Q: The target is a DUF1707 domain-containing protein from Synechococcaceae cyanobacterium SM2_3_1: MDIASVRAIVDRALADGKLTAAEHDEIEAAILADGVVTVEEMELLESIAEQVRQGQIELIGPDGRPV

The starting nanobody, numbered sequentially along its chain, is: QVQLQESGGGLVMTGGSLRLSCAVSGRTSDARAVAWFRQAPGKEREFVSGMFWDSGVTYSADSVKDRFTISRDKTKNTVYLQMNSLKPEDTAVYYCAAAQHILYILTGRLENGIYWGQGTQVTVSS

Predicted starting complex, target first:
């Protein structure tokens, strides 16, 4: 999975305000694919984290409940 | 659940080194992301360094990336933080944290999804 696929997941999460556990797994798998976390990837993760802190995205755990 | 036990803190002179340890036990499948945080007096808890347990890929805050190194020993289920070239501004309580995903840790959400140790004090004197 490439960075464009990760951005697509983020865009969908922003549209409905939720990021699911499966989407977390996909994002992490894409970031770890080459064994190096790039500056771009870390900036994307920090952006997601900030949107969660601001209430724009809600993290949803594997049980379907907010984390 | 996951249990985290920190050790290795103490008093050290400016320029000195310390190695912190964090023993991970319990449901270790929930500890796929591990990290160190610190909290100085009067400040909010801040991220220091993190690691994806299985891959060993690491990430550190810019302020410490040249001086601090996170590592692990899989046979002991232990995470380490090697701190070199310590400065008085590194004085803080250092916490070990674990979660299923690094994003849980990066959000700073303390209520759910993150397991915390009790902390170990690091004091750097001039």
């Amino acid at each position: 999975m490439d960075i464009a696929s990760v951005r697509a997941i983020v865009d969908r999460a922003l549209a409905d305000g939720k990021l699911t556990a499966a989407e977390h797994d996909e994002i992490e798998a894409a970031i770890l694919a080459d064994g190096v976390v790039t500056v771009e990837e870390m900036e994307l993760l920090e952006s997601i984290a900030e949107q969660v802190r601001q209430g724009q995205i809600e993290l949803i755990g594997p049980d379907g409940r907010p984390v | 659940q996951v249990q985290l036990q920190e050790s290795g803190g103490g008093l050290v002179m400016t320029g000195g080194s310390l190695r912190l340890s964090c023993a991970v036990s319990g449901r270790t499948s929930d500890a796929r992301a591990v990290a160190w945080f610190r909290q100085a007096p009067g400040k909010e808890r801040e991220f220091v360094s993190g690691m994806f347990w299985d891959s060993g890929v690491t990430y550190s805050a810019d302020s410490v990336k040249d001086r601090f190194t996170i590592s692990r020993d899989k046979t002991k289920n232990t995470v380490y933080l090697q701190m070199n070239s310590l400065k008085p501004e590194d004085t803080a309580v250092y916490y070990c944290a674990a979660a299923q995903h690094i994003l849980y840790i990066l959000t700073g959400r303390l209520e759910n999804g993150i397991y915390w140790g009790q902390g170990t004090q690091v004091t750097v004197s001039s």

A: All structures and binding effects discussed here are computed, not measured.

Q: Is the L103V variant a stronger or weaker binder than the starting design?

A: Stronger, by prediction, so it becomes the reference. In the binder's CDR3, Leu103 rests against the target's His24, Leu45 and Ile48. Valine keeps His24 and Ile48 but trades Leu45 for Ala49, while the binder's Ile102 takes over Leu45. The shorter side chain may let the loop settle better, although the binder's His101 loses a hydrogen bond to the target's Glu28.

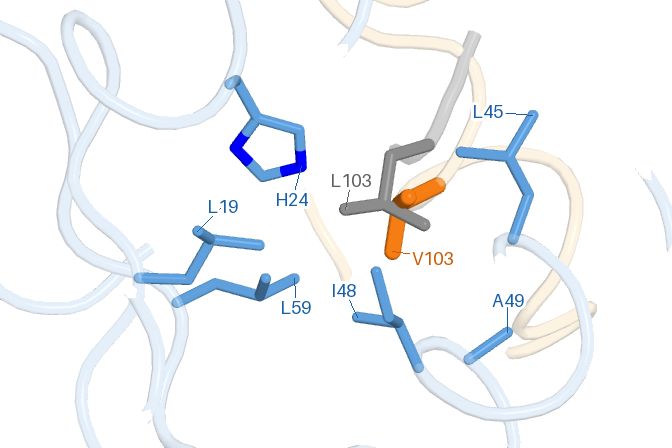
L103V, with the old side chain gray, the new one orange, and target residues including His24, Leu45, Ile48 and Ala49 blue. Only one of the repeated predictions is pictured each time, with dashes for its possible hydrogen bonds; only those that persist from model to model count as bonds in the text.

Q: Is my colleague right that V103H binds more poorly than the reference?

A: Yes, it is predicted to be far weaker. Valine nestles against the target's His24, Ile48 and Ala49, whereas histidine yields no reliable model of the complex. A bulky, polar ring probably suits this largely nonpolar spot badly.

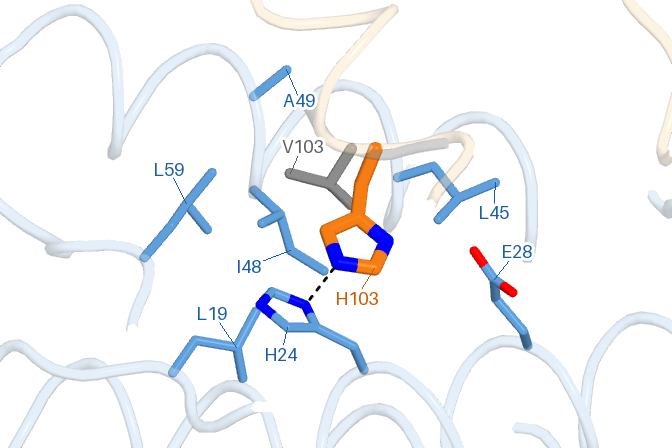
V103H among the target's His24, Leu45, Ile48 and Ala49.

Q: Is it correct to say that N112K outperforms the reference?

A: No, it underperforms in the predictions. The binder's CDR3 residue Asn112 lies against the target's Leu59, while lysine meets Val67 instead. Giving up Leu59 may be the cost.

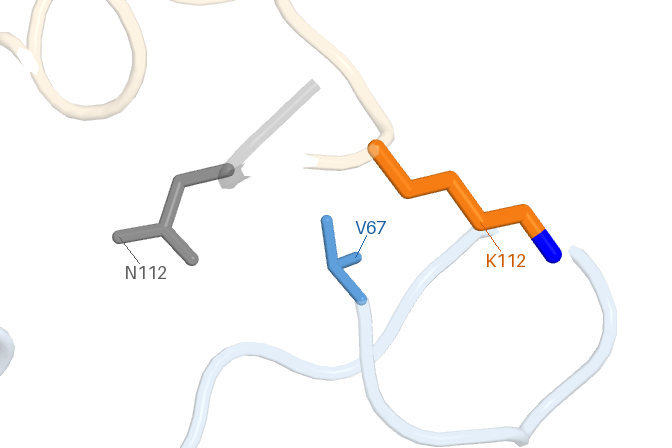
N112K near the target's Val67, with the old binder superposed on the new pose.

Q: Does binding survive L106I intact?

A: No, predicted binding weakens. Leu106 in CDR3 touches the target's Leu45 and Glu46 and makes a backbone hydrogen bond to Arg53. Isoleucine keeps these and adds Met42 and Ala49, but the binder's Val103 loses Ala49. Branching nearer the backbone may disturb that neighbor's fit.

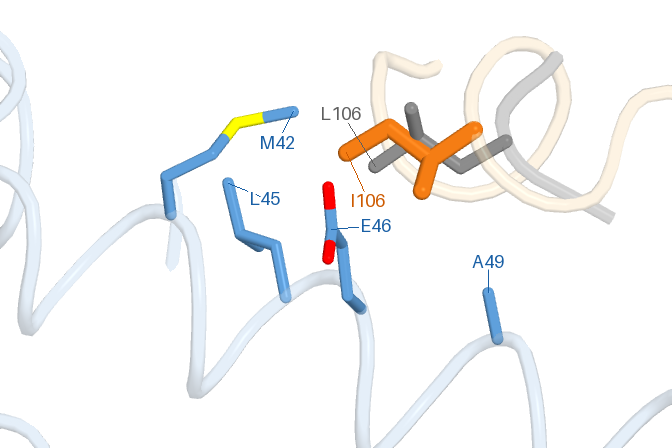
L106I beside the target's Met42, Leu45, Glu46 and Ala49.

Q: Does L106G leave binding intact?

A: No, it severely impairs modelled binding, and no pose can be trusted. Glycine removes the side chain that covers the target's Leu45 and Glu46, and probably loosens the loop as well.

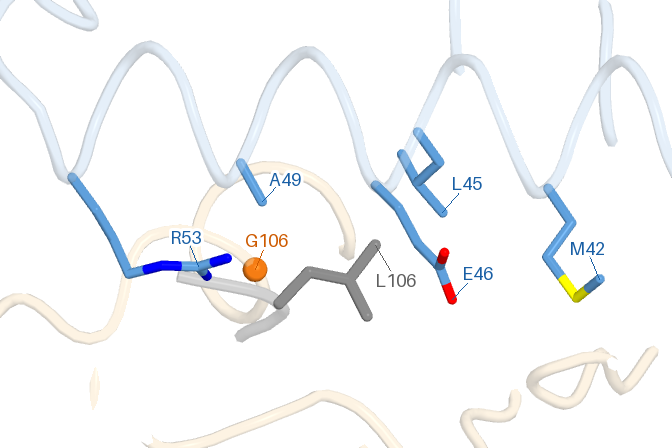
L106G with the target's Leu45, Glu46 and Arg53.

Q: Say whether N112I hurts or helps.

A: It is predicted to hurt. Asparagine sits against the target's Leu59, but isoleucine only grazes Val52, Leu59 and Val67. A nonpolar side chain apparently gains little here without a close fit.

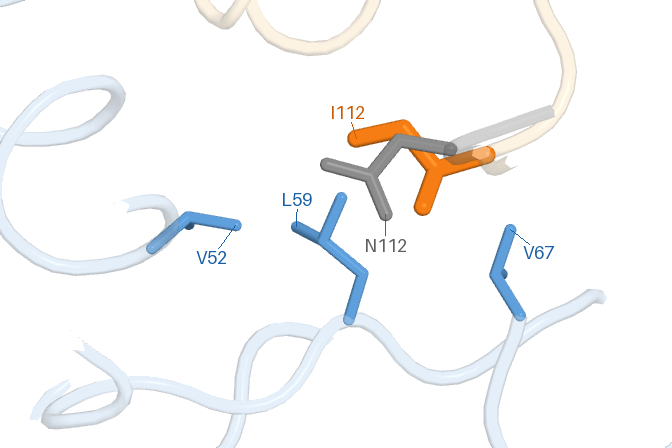
N112I near the target's Val52, Leu59 and Val67.

Q: Is V103A stronger or weaker than the reference?

A: Much weaker, by computation, with no dependable pose. Alanine is probably too small to fill the space valine occupies among the target's His24, Ile48 and Ala49.

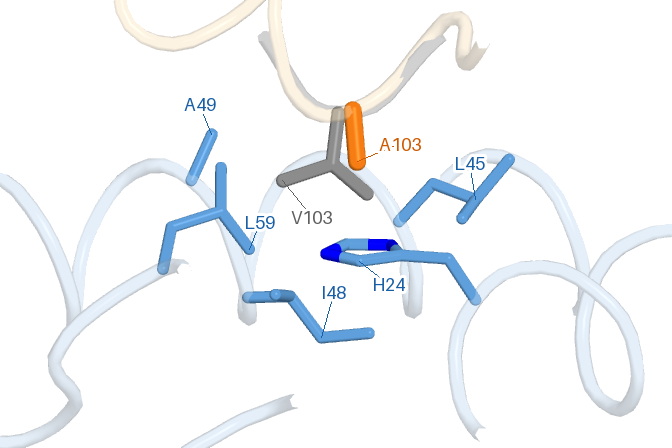
V103A facing the target's His24, Ile48 and Ala49.

Q: My colleague thinks F52K binds more poorly. Is that true?

A: The predictions agree, by a wide margin. Phe52 in CDR2 leans on the target's Glu28 and Leu32. Lysine might seem a natural partner for the glutamate, yet no convincing complex emerges, so there are no new contacts to explain the drop.

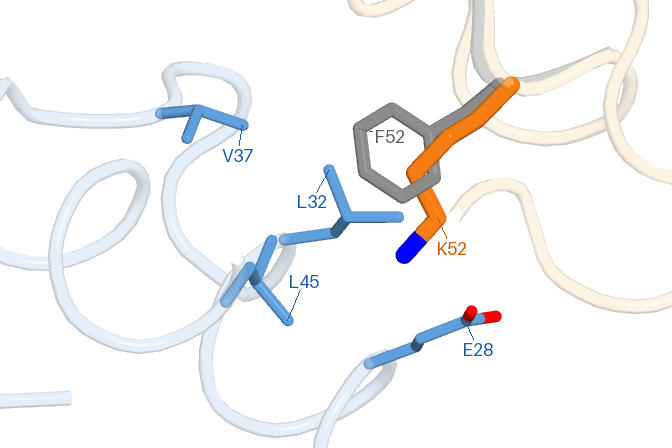
F52K near the target's Glu28 and Leu32, with the variant overlaid on the earlier design's pose.

Q: Does V57H together with I102R outperform the reference?

A: No, the pair is predicted to do far worse, and its placement is uncertain. In the reference, Val57 in CDR2 contacts the target's Leu32, Gly35 and Val37, while Ile102 in CDR3 touches Leu45 and bonds through its backbone to Glu28. Both mutations bring polar groups to nonpolar surfaces, and either or both could be responsible.

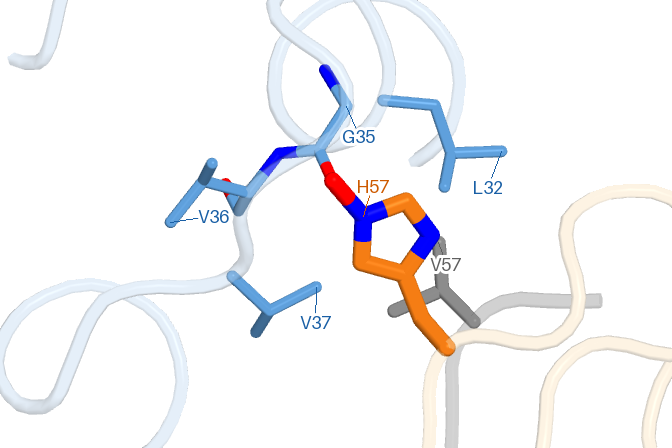
V57H beside the target's Leu32, Gly35, Val36 and Val37.

Q: Does binding survive T107S intact?

A: No, it is expected to weaken. Serine preserves this CDR3 residue's backbone hydrogen bond to the target's Arg53 but loses threonine's contacts with Ala49 and Val52. The missing methyl group is the likely cause.

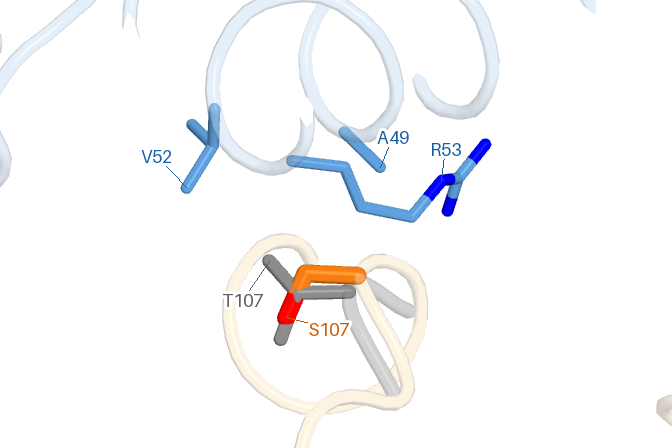
T107S with the target's Ala49, Val52 and Arg53.

Q: Does F52L leave binding intact?

A: No, it lowers predicted binding. Leucine retains the target's Leu32 but not Glu28. The binder's Arg32 also loses its salt bridge with the target's Asp25, and the binder's Leu106 leaves Glu46. A new hydrogen bond from the binder's Arg109 to the target's Val52 backbone accompanies these losses, and which change matters is unclear.

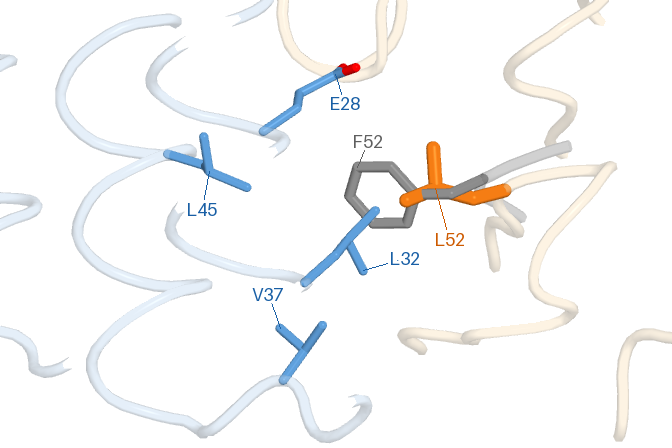
F52L next to the target's Glu28 and Leu32.

Q: Do V57I and Q100R together hurt or help?

A: They help in the predictions, and both carry forward into the reference. The binder's Ile57 keeps the target's Leu32 and Gly35 and exchanges Val37 for Val36. In CDR3, Arg100 lies along the target's Pro62, which glutamine only brushes, and Leu110 gains the target's Leu59. Longer side chains may reach these loops better, but neither mutation can be credited alone.

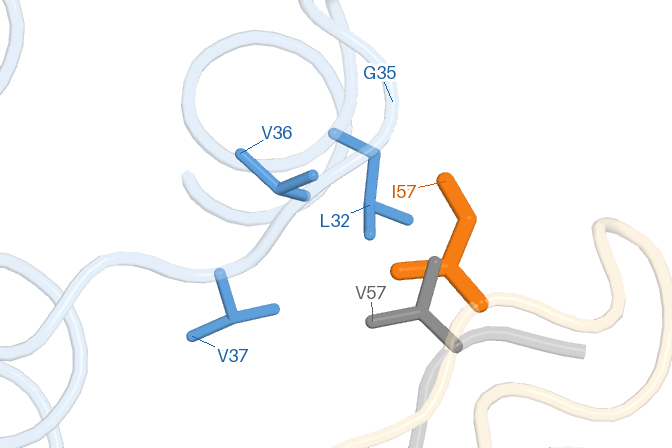
V57I against the target's Leu32, Gly35, Val36 and Val37.

Q: Is the V103L reversion stronger or weaker than this reference?

A: Far weaker, as modelled. Leucine again takes the target's Leu45 in place of Ala49. The binder's Ile102 loses Leu45 and its Leu106 loses Glu46, though its His101 regains the hydrogen bond to Glu28. This supports the idea that leucine crowds its neighbors in the loop.

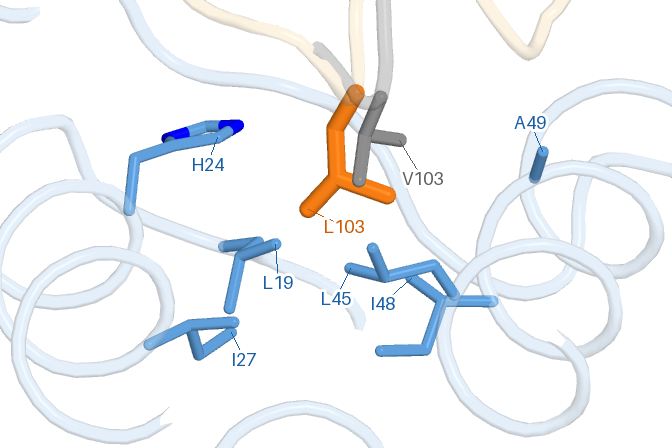
V103L among the target's His24, Leu45, Ile48 and Ala49.

Q: Is it true, as my colleague thinks, that A33Q binds more poorly?

A: No, it is predicted to bind more strongly and becomes the reference. Ala33 in CDR1 has no lasting contact, and glutamine just reaches the target's Glu28. The binder's His101 recovers its hydrogen bond to Glu28 and its Tyr59 gains Val37, while its Leu106 loses Glu46. The benefit may therefore be indirect.

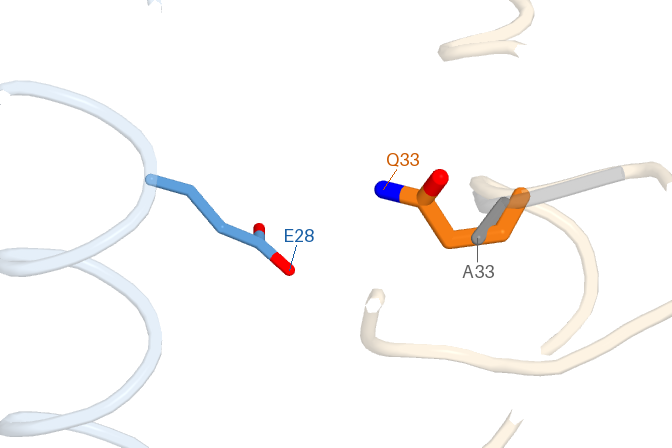
A33Q near the target's Glu28.

Q: Is it correct that H101R outperforms the reference?

A: No, its computed binding is weaker. His101 in CDR3 touches the target's His24 and hydrogen-bonds to Glu28. Arginine keeps His24, adds Ala21 and forms a salt bridge with Asp25, but gives up the Glu28 bond. The binder's Arg32 loses its own bridge to Asp25, and its Arg100 leaves Pro62, so the new pairing seems to displace existing interactions.

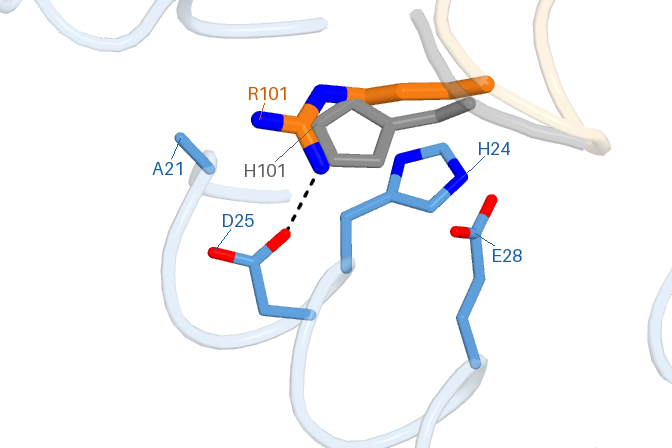
H101R with the target's Ala21, His24, Asp25 and Glu28.

Q: Does binding survive N112K intact on the present reference?

A: Yes, predicted binding is about the same, and the reference stays. The binder's Asn112 now only skims the target's Val67, and lysine makes fuller contact there. Unlike before, asparagine has no Leu59 contact to lose, which may explain the tolerance.

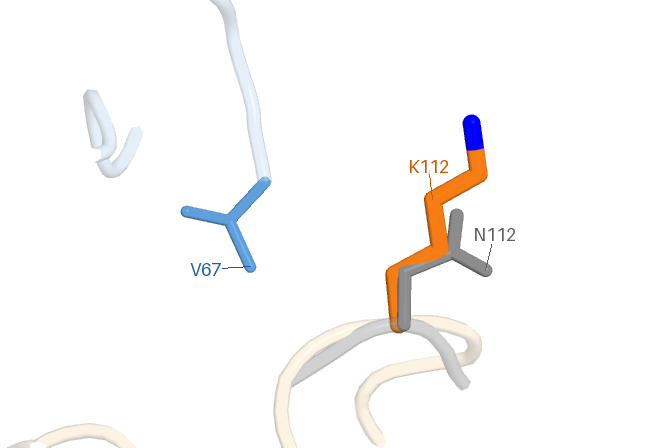
N112K beside the target's Val67.

Q: Does F52D leave binding intact?

A: Yes, it is essentially unchanged by prediction, and the reference keeps phenylalanine. Aspartate holds the target's Leu32 but loses Glu28, and the binder's Arg32 loses its bridge to Asp25. New contacts may compensate: the binder's framework Phe47 meets Met42, and its Leu106 regains Glu46. Still, the contacts do not clearly explain why an acid is tolerated near Glu28 when leucine and lysine fare poorly on an earlier reference.

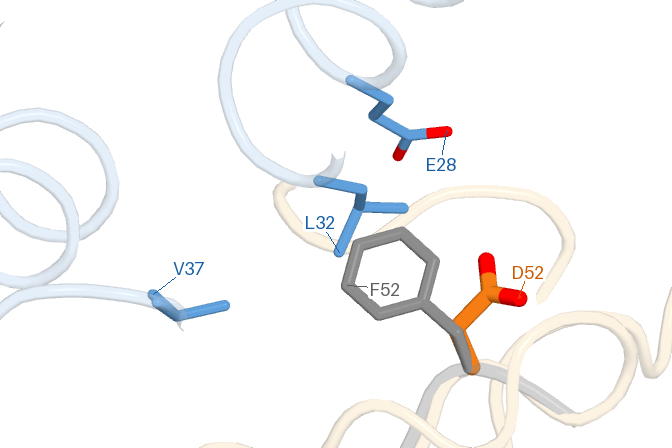
F52D near the target's Glu28, Leu32 and Val37.

Q: Say whether R109S hurts or helps.

A: It helps predicted binding and joins the reference. Arg109 in CDR3 hydrogen-bonds to the backbone of the target's Arg53, but also presses a positive charge close to that arginine's own. Serine makes only glancing contact, and relief of the repulsion plausibly outweighs the lost bond. The binder's Val103 gains a backbone hydrogen bond to His24, while its Thr107 loses Ala49.

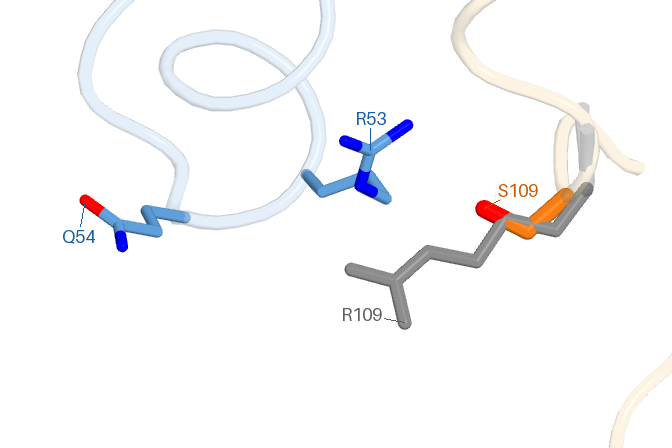
R109S beside the target's Arg53 and Gln54.

Q: Is the variant with I57T and Y59F stronger or weaker?

A: Weaker, according to the predictions. In CDR2, Thr57 keeps the target's Leu32 and Val36 but loses Gly35, while Phe59 touches Val37 and Met42 as tyrosine does. The binder's His101 switches its hydrogen bond from Glu28 to Asp25, its Gln33 bonds to Glu28, and its Val103 loses the backbone bond to His24. A less hydrophobic residue 57 may contribute, but the mutations cannot be separated.

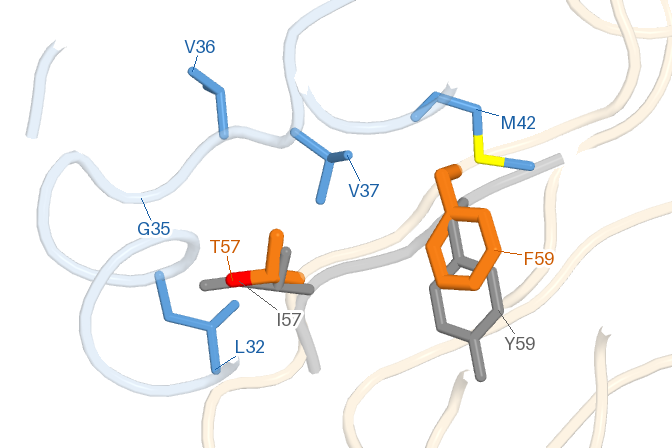
I57T and Y59F with the target's Leu32, Gly35, Val36, Val37 and Met42.

Q: Which design is best overall?

A: The one carrying A33Q, V57I, Q100R, L103V and R109S. It is predicted to bind far better than the start, with a confidently modelled interface. Its sequence is: QVQLQESGGGLVMTGGSLRLSCAVSGRTSDARQVAWFRQAPGKEREFVSGMFWDSGITYSADSVKDRFTISRDKTKNTVYLQMNSLKPEDTAVYYCAAARHIVYILTGSLENGIYWGQGTQVTVSS

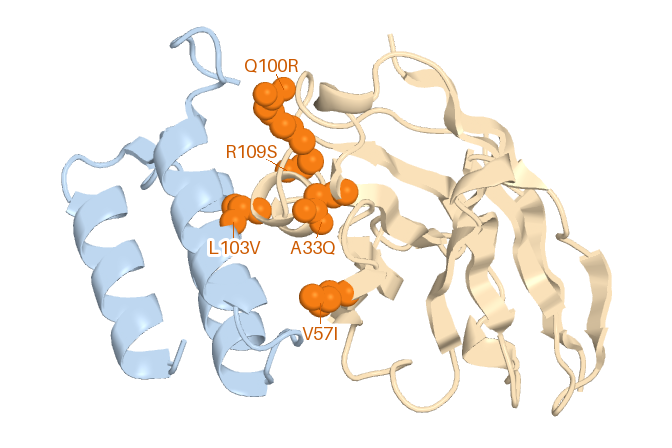
The final complex, with the target pale blue, the binder pale orange, and side chains that differ from the start as orange spheres.

Q: What does this target want from a binder?

A: The predictions favor a closely fitted, largely nonpolar CDR3 against the target's helices. Binder position 103 does best with valine among His24, Ile48 and Ala49; alanine, leucine and histidine all cost a great deal. The binder's Ile102 and Leu106 cover Leu45, and its Thr107 supplies a methyl group for Val52. Its His101 and the backbone of Ile102 hydrogen-bond to Glu28, and the backbone at 106 and 107 bonds to Arg53. The binder's Tyr104 and Leu110 meet Leu59, and its Arg100 meets Pro62, though these are not tested alone.

In CDR2, the favored design lays Phe52, Ile57 and Tyr59 across the target's Leu32, Val36, Val37 and Met42, with aspartate a tolerated alternative at 52. The predictions also favor glutamine at binder position 33 and a small, uncharged residue at 109, beside the target's Arg53. They disfavor lysine or leucine at 52, arginine at 101, glycine or isoleucine at 106, serine at 107, isoleucine at 112, and the paired changes that make position 57 polar.